# Mutating a minibinder against a putative Comamonas drug resistance transporter

The target is a putative drug resistance transporter from Comamonas, or possibly one domain of it.

Target sequence: MNRVQISSDKQNRTVHKASIDEPALLALAIDHVAQQLGLDSTAANVQVKAYVTSYQVGSLGDRKARIEVELIEGHEAANVALSAS

Starting binder: SPEDEERLRNLQFKAEMTRISLEIRQSPLDAARRAGRTGAMPPEEAREKAESLERRIARATRNLPEVEALIAALQ

A model of the two together, with the target as the first chain:
């Protein structure tokens, strides 16, 4: 009478998952763009705008998501107006 | 006035983005500090990452109350 012997190696792994909601995605993008420009996005003379949009890829109408970031850097008296407005 | 309403919206957005940025950076900062202590990351690399995050957190922390004060003045 033969027995069936089964030997298995366990796969040792950890799966790391994350979800990033839209406000957090925008904040990350703002931080990245500000860093590349040498700007402080939180400074009084910097106004921040960001939003998700889309663009067409190829001629068949495929669309991809895009984040648009605007950092509006004011100089002199306009700095106060830009930050306040 | 429409101008004040637009200014308020812009400041509120800026404050929200700043608060989220502070929130997002705390977990990676804690992780970098831990990795340096446990040896999961070279100490010099861990210190560089932590210091970069600390500088950004400090700037945002200093600036956020100023933005919130402007918001309060418009309400």
């Amino acid at each position: 009478m033969n027995r069936v012997q089964i030997s298995s190696d366990k796969q040792n792994r950890t799966v790391h998952k994350a979800s990033i909601d839209e406000p957090a995605l925008l904040a990350l993008a703002i931080d990245h763009v500000a860093q590349q420009l040498g700007l402080d996005s939180t400074a009084a003379n910097v106004q921040v705008k960001a939003y998700v949009t889309s663009y067409q890829v190829g001629s068949l109408g495929d669309r991809k998501a895009r984040i648009e970031v605007e950092l509006i850097e004011g100089h002199e008296a306009a700095n106060v107006a830009l930050s306040a407005s | 006035s429409p101008e004040d309403e637009e200014r308020l919206r812009n400041l509120q957005f800026k404050a929200e983005m700043t608060r989220i940025s502070l929130e997002i950076r705390q977990s990676p900062l804690d992780a970098a500090r831990r990795a340096g202590r446990t040896g999961a990351m070279p100490p010099e690399e861990a210190r560089e990452k932590a210091e970069s995050l600390e500088r950004r957190i400090a700037r945002a922390t200093r600036n956020l109350p100023e933005v919130e004060a402007l918001i309060a003045a418009l309400q």

Every structure and outcome here is a computed prediction, not a laboratory measurement.

1. The first step applies Arg7→Trp/Met17→Phe/Leu74→Gln to the starting binder, which is the parent until a variant improves on it. Binder Arg7 lies against target Ala84 and Ser85, Met17 nestles among target Pro23, Leu26, Ala27 and Ile30, and Leu74 makes no lasting contact. The variant is predicted to bind far more weakly than the parent and is discarded. It has no reliable modelled placement. A rigid ring may fit poorly where flexible Met17 sat, but the three mutations cannot be separated.

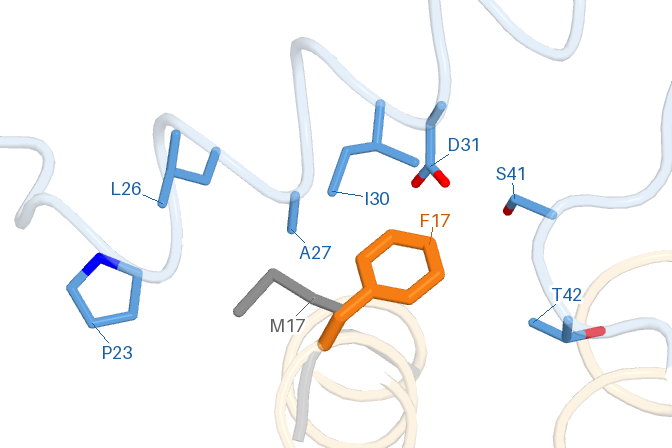
Met17→Phe near target Pro23, Leu26, Ala27 and Ile30, with the old side chain gray, the new one orange and target residues blue. Only one of the repeated predictions is pictured each time, with dashes for its possible hydrogen bonds; the text goes by what most predictions agree on, which may be fewer bonds.

2. Arg7→Lys alters a binder residue that hydrogen-bonds to the backbone of target Ala84 and touches Ser85. Following this mutation, the binder is expected to bind about as tightly as the parent, which is retained. Lys7 makes no persistent contact, so this attachment to the target's tail appears dispensable.

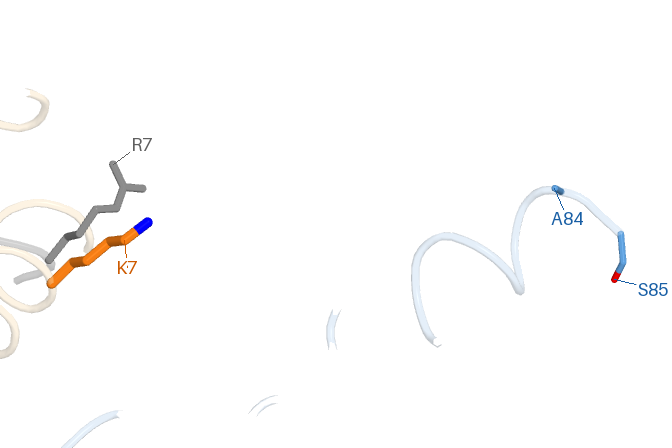
Arg7→Lys beside target Ala84 and Ser85.

3. Ala60→Gly removes a methyl group in the binder's second helix that only grazes target Thr42. With Gly60 in place, predicted binding is much the same, and the parent stays. Glycine grazes Thr42 too, suggesting that the methyl contributes little.

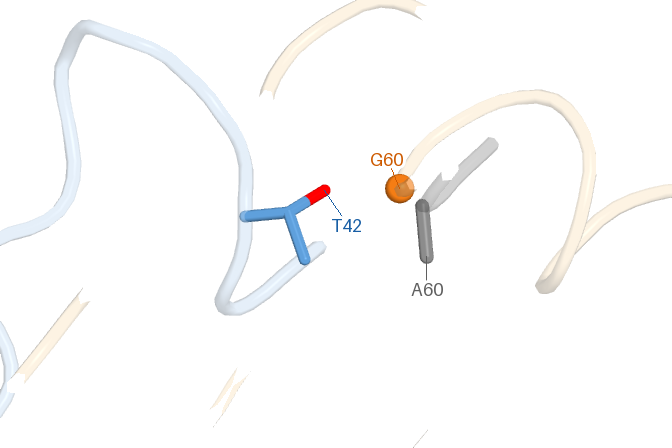
Ala60→Gly beside target Thr42.

4. The next step is Arg25→Trp/Ala60→Gly/Glu66→Ile. Binder Arg25 forms a salt bridge with target Asp31, Ala60 skims Thr42, and Glu66 has no regular partner on the target. Set against the parent, the variant is predicted to bind more tightly, and it becomes the new parent. Trp25 both hydrogen-bonds to Asp31 and rests against it, while Ile66 brushes target Ala44. Binder Arg56 takes up a salt bridge with Asp31, and binder Ser21 loses its hydrogen bond there. Tryptophan offers a broad surface as well as an NH donor, which may help. Gly60 was neutral alone, but neither of the other mutations is isolated.

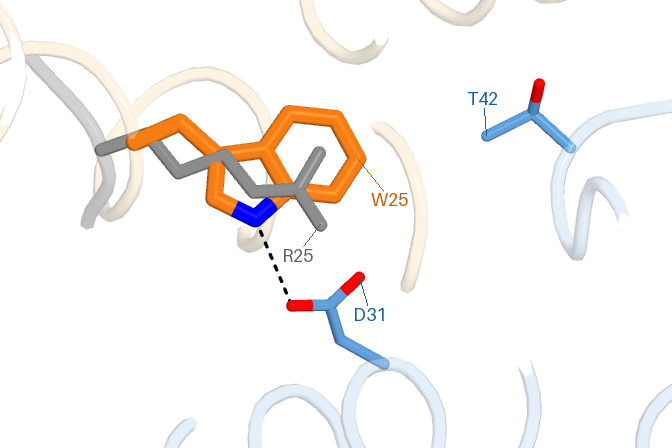
Arg25→Trp near target Asp31 and Thr42.

5. Lys14→Glu reverses a charge in the binder's first helix. Lys14 lies along target Thr42 and Val48 and hydrogen-bonds to the backbone of Ala43 and Val46. After this mutation, the binder is expected to bind far less tightly, and the variant is dropped. No dependable complex emerges. The likely reason is that lysine's ammonium group donates hydrogen bonds to backbone carbonyl oxygens, which a carboxylate would instead repel.

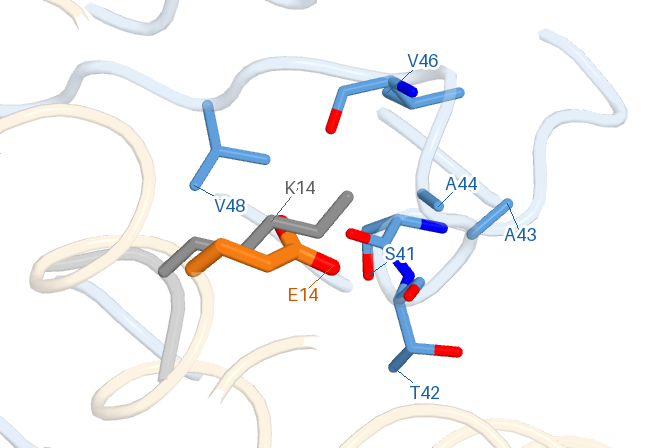
Lys14→Glu, with the variant laid onto the parent's pose, near target Thr42, Ala43, Val46 and Val48.

6. Lys14→Ala/Arg56→Phe/Ile66→Met changes three binder residues. Lys14 holds the target backbone at Ala43 and Val46, Arg56 pairs with target Asp31 and leans on Gln35, and Ile66 just reaches Ala44. With these mutations in place, predicted binding is far worse, so the parent stands. The variant cannot be placed with confidence. Losing the lysine's hydrogen bonds is a plausible cause, consistent with step 5, although Phe56 also gives up a salt bridge.

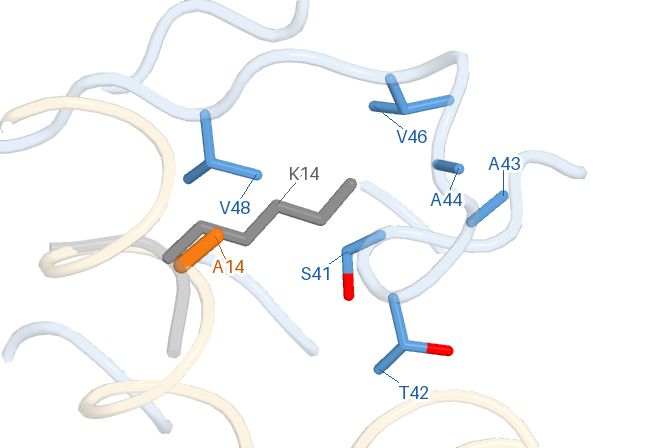
Lys14→Ala near target Thr42, Ala43, Val46 and Val48.

7. In Ile24→Val/Trp25→Gln/Arg56→Tyr, the outgoing binder residues all face a helical stretch of the target. Ile24 touches target Ala24 and Leu28, while Trp25 and Arg56 share Asp31. Compared with the parent, the variant is predicted to bind more weakly and is set aside. Val24 keeps only Leu28, Gln25 hydrogen-bonds to Asp31 without lying against it, and Tyr56 touches Gln35 and bonds to its backbone. Binder Ser21 regains its bond to Asp31. Reduced packing by the smaller residues at 24 and 25 may outweigh these polar contacts.

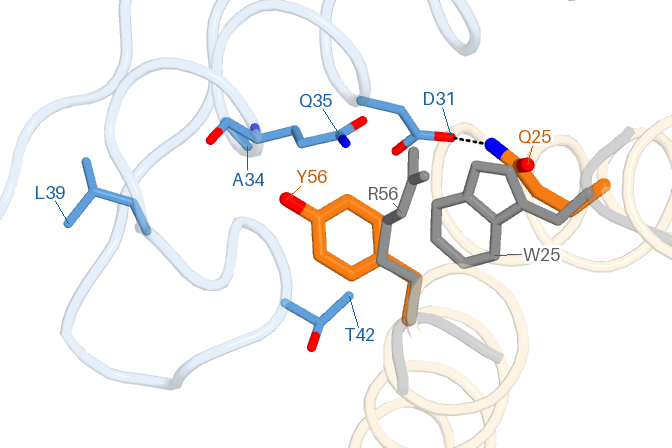
Arg56→Tyr and Trp25→Gln near target Asp31, Gln35 and Thr42.

8. Arg56→Tyr is now made alone, replacing the binder residue that bridges to target Asp31 and touches Gln35. Following it, the binder is expected to bind about as tightly as the parent, which is kept. Tyr56 rests against Asp31 and hydrogen-bonds to it. Binder Ser21 also bonds to Asp31, and Trp25 shifts its packing from Asp31 to target Leu28. A neutral donor can apparently stand in for the salt bridge. The loss in step 7 therefore probably involves Val24 or Gln25, alone or in combination with the other changes.

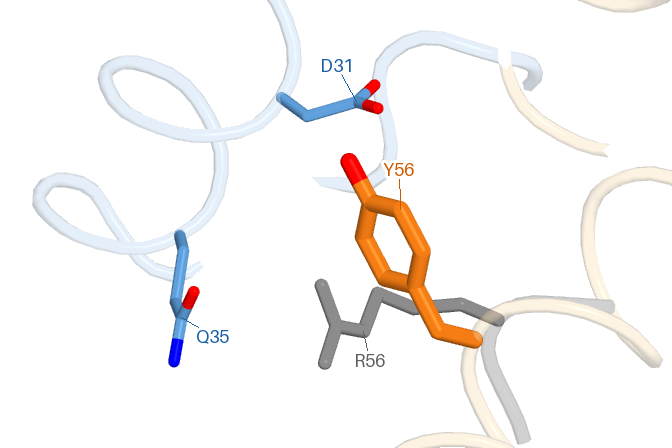
Arg56→Tyr beside target Asp31 and Gln35.

9. Phe13→Glu/Arg56→His/Arg59→Leu involves both binder helices. Phe13 sits among target Leu26, Ile30, Val48, Lys49 and Ala50, Arg56 pairs with Asp31, and Arg59 lies against Asp40 without the salt bridge it made in the starting design. With all three replaced, the binder is predicted to bind far worse, and the parent is unchanged. The model finds no convincing arrangement for the pair. Burying a carboxylate in the largely hydrophobic site of Phe13 should be costly, though the other mutations may contribute.

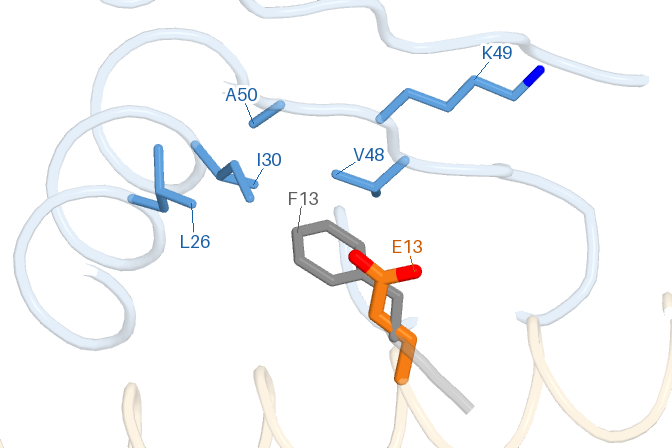
Phe13→Glu near target Leu26, Ile30, Val48, Lys49 and Ala50.

10. Ile20→Thr puts a smaller, polar residue where the binder contacts target Pro23, Ala24 and Ala27. Variant and parent are predicted to bind about equally, so Ile20 stays. Thr20 keeps the two alanines, loses Pro23, and touches and hydrogen-bonds to target Arg3. Binder Glu23 also forms a salt bridge with Arg3. The added polar contacts may offset the lost hydrophobic one.

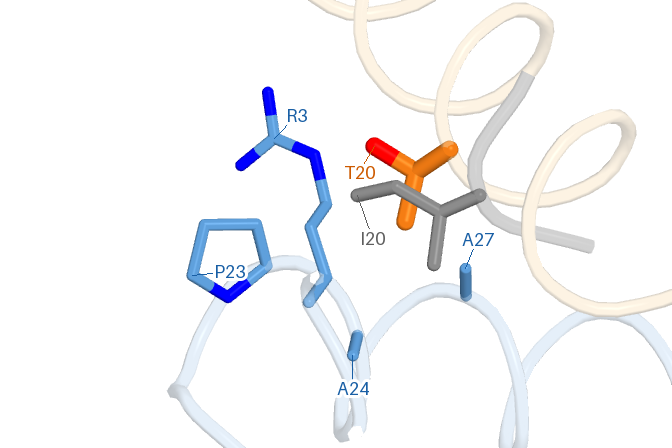
Ile20→Thr near target Arg3, Pro23, Ala24 and Ala27.

11. Arg59→Met removes the charge from the binder side chain lying against target Asp40. After this mutation, the binder is expected to hold the target about as tightly as before, and the parent is retained. Met59 lies against Asp40 in turn, suggesting that a positive charge here adds little in this parent.

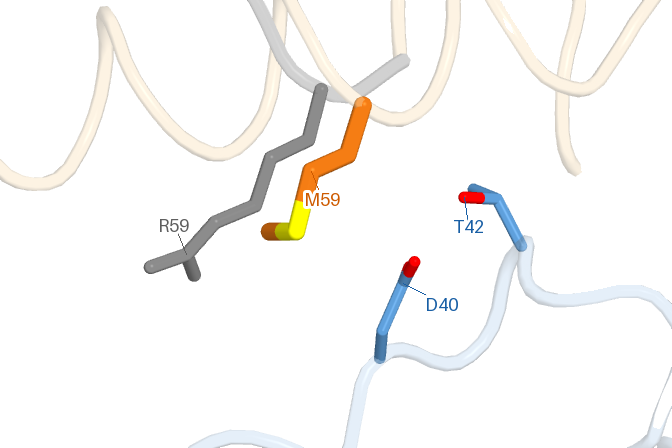
Arg59→Met beside target Asp40 and Thr42.

12. Arg59→Asn replaces the same neighbor of target Asp40 with a short amide. With Asn59 in place, the binder is predicted to bind better, and this variant becomes the parent. Asn59 still touches Asp40 and gains no new bond, so the contacts do not explain the improvement. A compact polar side chain may suit this loop better than long, flexible arginine or methionine.

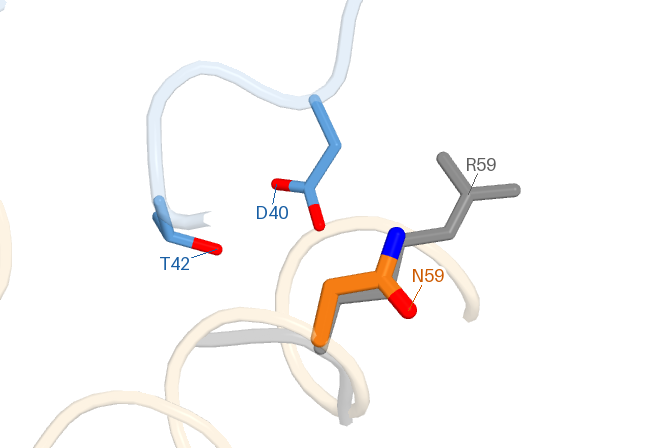
Arg59→Asn beside target Asp40 and Thr42.

13. Ser27→Ala changes a binder residue that has no consistent contact with the target. Relative to the parent, predicted binding is about the same, and the mutation is not adopted. Binder Ala27 also stays clear of the target, so the serine hydroxyl seems unimportant to the interface.

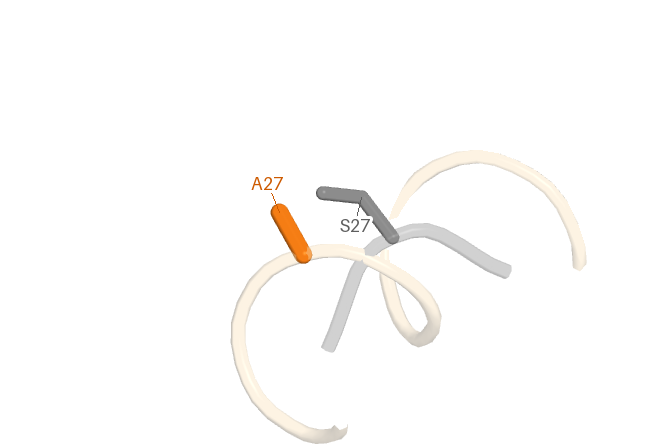
Ser27→Ala in the binder, with no target residue close enough to draw.

14. Arg56→Val shortens the binder side chain that pairs with target Asp31 and leans on Gln35. Following this mutation, the binder is expected to bind less tightly, and Arg56 is kept. Val56 hardly reaches Asp31. Elsewhere, binder Ser21 bonds to Asp31, Trp25 meets target Leu28 and Asn59 makes a backbone hydrogen bond with Thr42, while Ile24 loses target Ala24. Since tyrosine was tolerated, position 56 probably needs reach and a hydrogen-bond donor more than it needs charge.

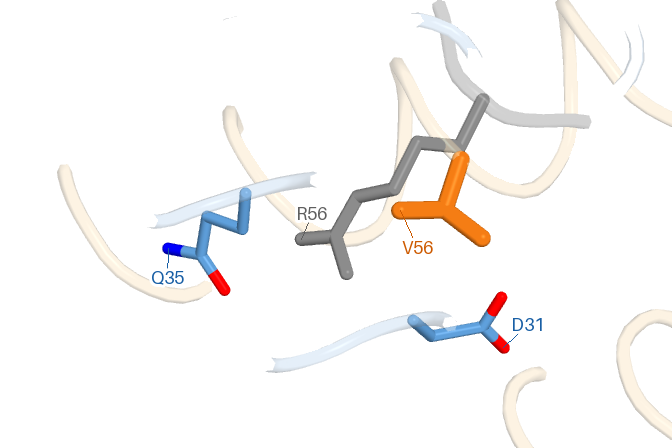
Arg56→Val beside target Asp31 and Gln35.

15. Phe13→Leu keeps hydrophobic character at the binder position surrounded by target Leu26, Ile30, Val48, Lys49 and Ala50. With leucine there, predicted binding is far worse, and the variant is discarded. Leu13 makes only a glancing contact with Val48. Binder Ile24 also loses target Ala24, although Arg56 adds packing against Asp31. Hydrophobicity alone appears insufficient: the large, flat ring probably spans the space between the target's helix and strand in a way leucine cannot.

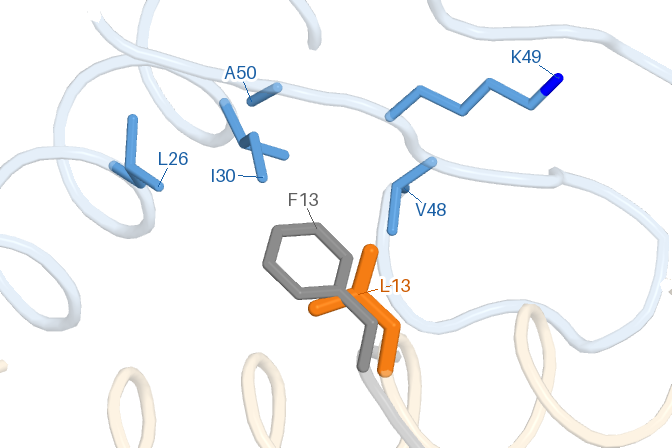
Phe13→Leu near target Leu26, Ile30, Val48, Lys49 and Ala50.

16. The next step combines Ile24→Val/Arg56→Leu/Asn59→Asp. Binder Ile24 touches target Ala24 and Leu28, Arg56 engages Asp31 and Gln35, and Asn59 lies against Asp40. Set against the parent, the variant is predicted to bind far more weakly and is dropped. Val24 retains only Leu28, Leu56 has no lasting target contact, and Asp59 brings a negative charge up against Asp40. Binder Ser21 recovers its bond to Asp31. Charge repulsion, the missing salt bridge and reduced packing could each contribute, and their shares are unknown.

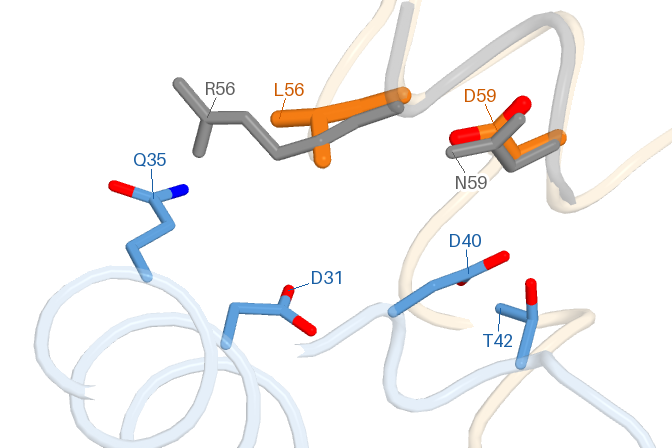
Asn59→Asp and Arg56→Leu near target Asp31, Gln35, Asp40 and Thr42.

17. Pro28→Asp replaces a proline in the binder's first helix that makes no regular contact with the target. After this mutation, the binder is expected to bind more tightly, and the variant becomes the parent. Asp28 does not engage the target either, but nearby Trp25 now also rests against target Thr42. The effect is presumably indirect. Proline constrains the backbone and lacks an amide hydrogen, so removing it may let the helix settle and position the tryptophan better.

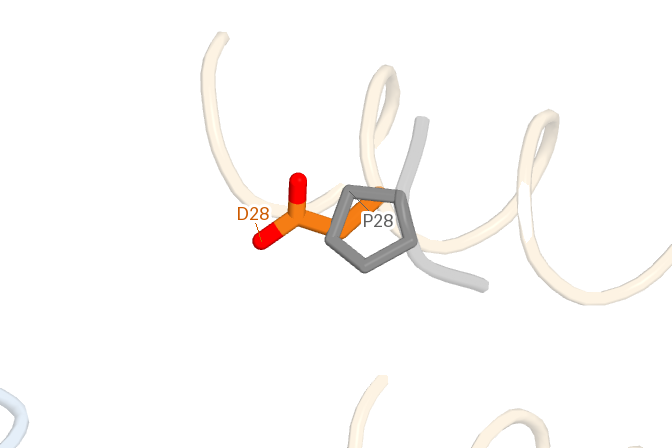
Pro28→Asp in the binder, with no target residue close enough to draw.

18. In Lys14→Arg/Glu16→Gln/Arg56→Leu, binder Lys14 starts out touching target Thr42 and Val48 and bonding to the backbone of Ala43 and Val46. Glu16 skims target Pro23, and Arg56 pairs with Asp31. With these mutations in place, the binder is predicted to bind far worse, so the parent stands. Arg14 keeps the backbone bonds and adds one to Thr42, but loses Val48. Gln16 still skims Pro23, and Leu56 loses steady contact. Binder Ser21 gains a bond to Asp31, and Asn59 replaces Asn63 in bonding to Asp40. Leu56 is a suspect, given step 14, but the bulkier head of Arg14 may also disturb the fit.

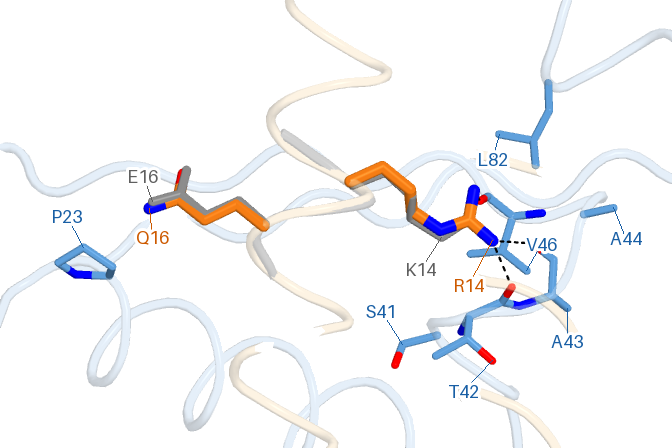
Lys14→Arg and Glu16→Gln near target Pro23, Thr42, Ala43 and Val46.

The best design overall is the parent from step 17. It carries Arg25→Trp/Pro28→Asp/Arg59→Asn/Ala60→Gly/Glu66→Ile, has a confidently modelled interface, and is predicted to bind far better than the starting binder.

Final binder: SPEDEERLRNLQFKAEMTRISLEIWQSDLDAARRAGRTGAMPPEEAREKAESLERRIANGTRNLPIVEALIAALQ

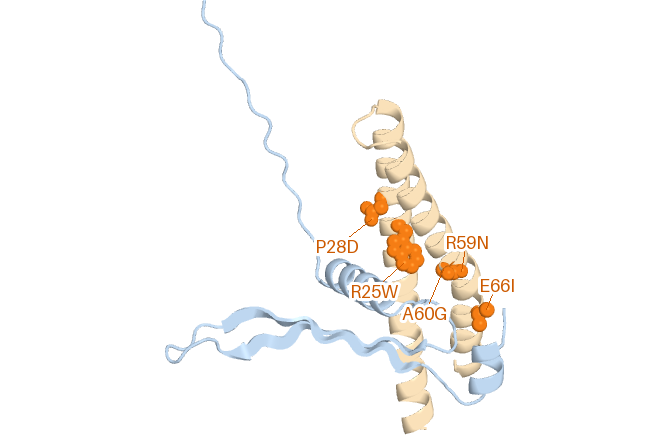
The final complex, with the target pale blue, the binder pale orange and the side chains that differ from the start as orange spheres.

Against this target, the predictions favor a hydrophobic face on the binder's first helix. Position 13 calls for a large ring, phenylalanine, against target Leu26, Val48, Lys49 and Ala50. Met17, Ile20 and Ile24 cover the target helix from Pro23 to Ile30, with threonine tolerated at 20. Position 14 favors lysine, which donates hydrogen bonds to the backbone of target Ala43 and Val46.

The target's acidic residues appear to prefer hydrogen-bond donors, which need not be charged. At Asp31, the favored design has binder Trp25 and a long donor at 56, arginine, for which tyrosine can substitute. Along the loop bearing target Asp40 and Thr42, it has a compact Asn59, with Thr18 touching Thr42 and Asn63 hydrogen-bonding to both. Away from the target, aspartate is favored over proline at binder position 28.

The predictions argue against shrinking binder Phe13, making position 14 acidic or placing a short aliphatic residue at 56. With less certainty, because these were tried only in combination, they also discourage a charge at 13, alanine or arginine at 14, a ring at 17, smaller residues at 24 and 25, and an acid at 59 facing target Asp40.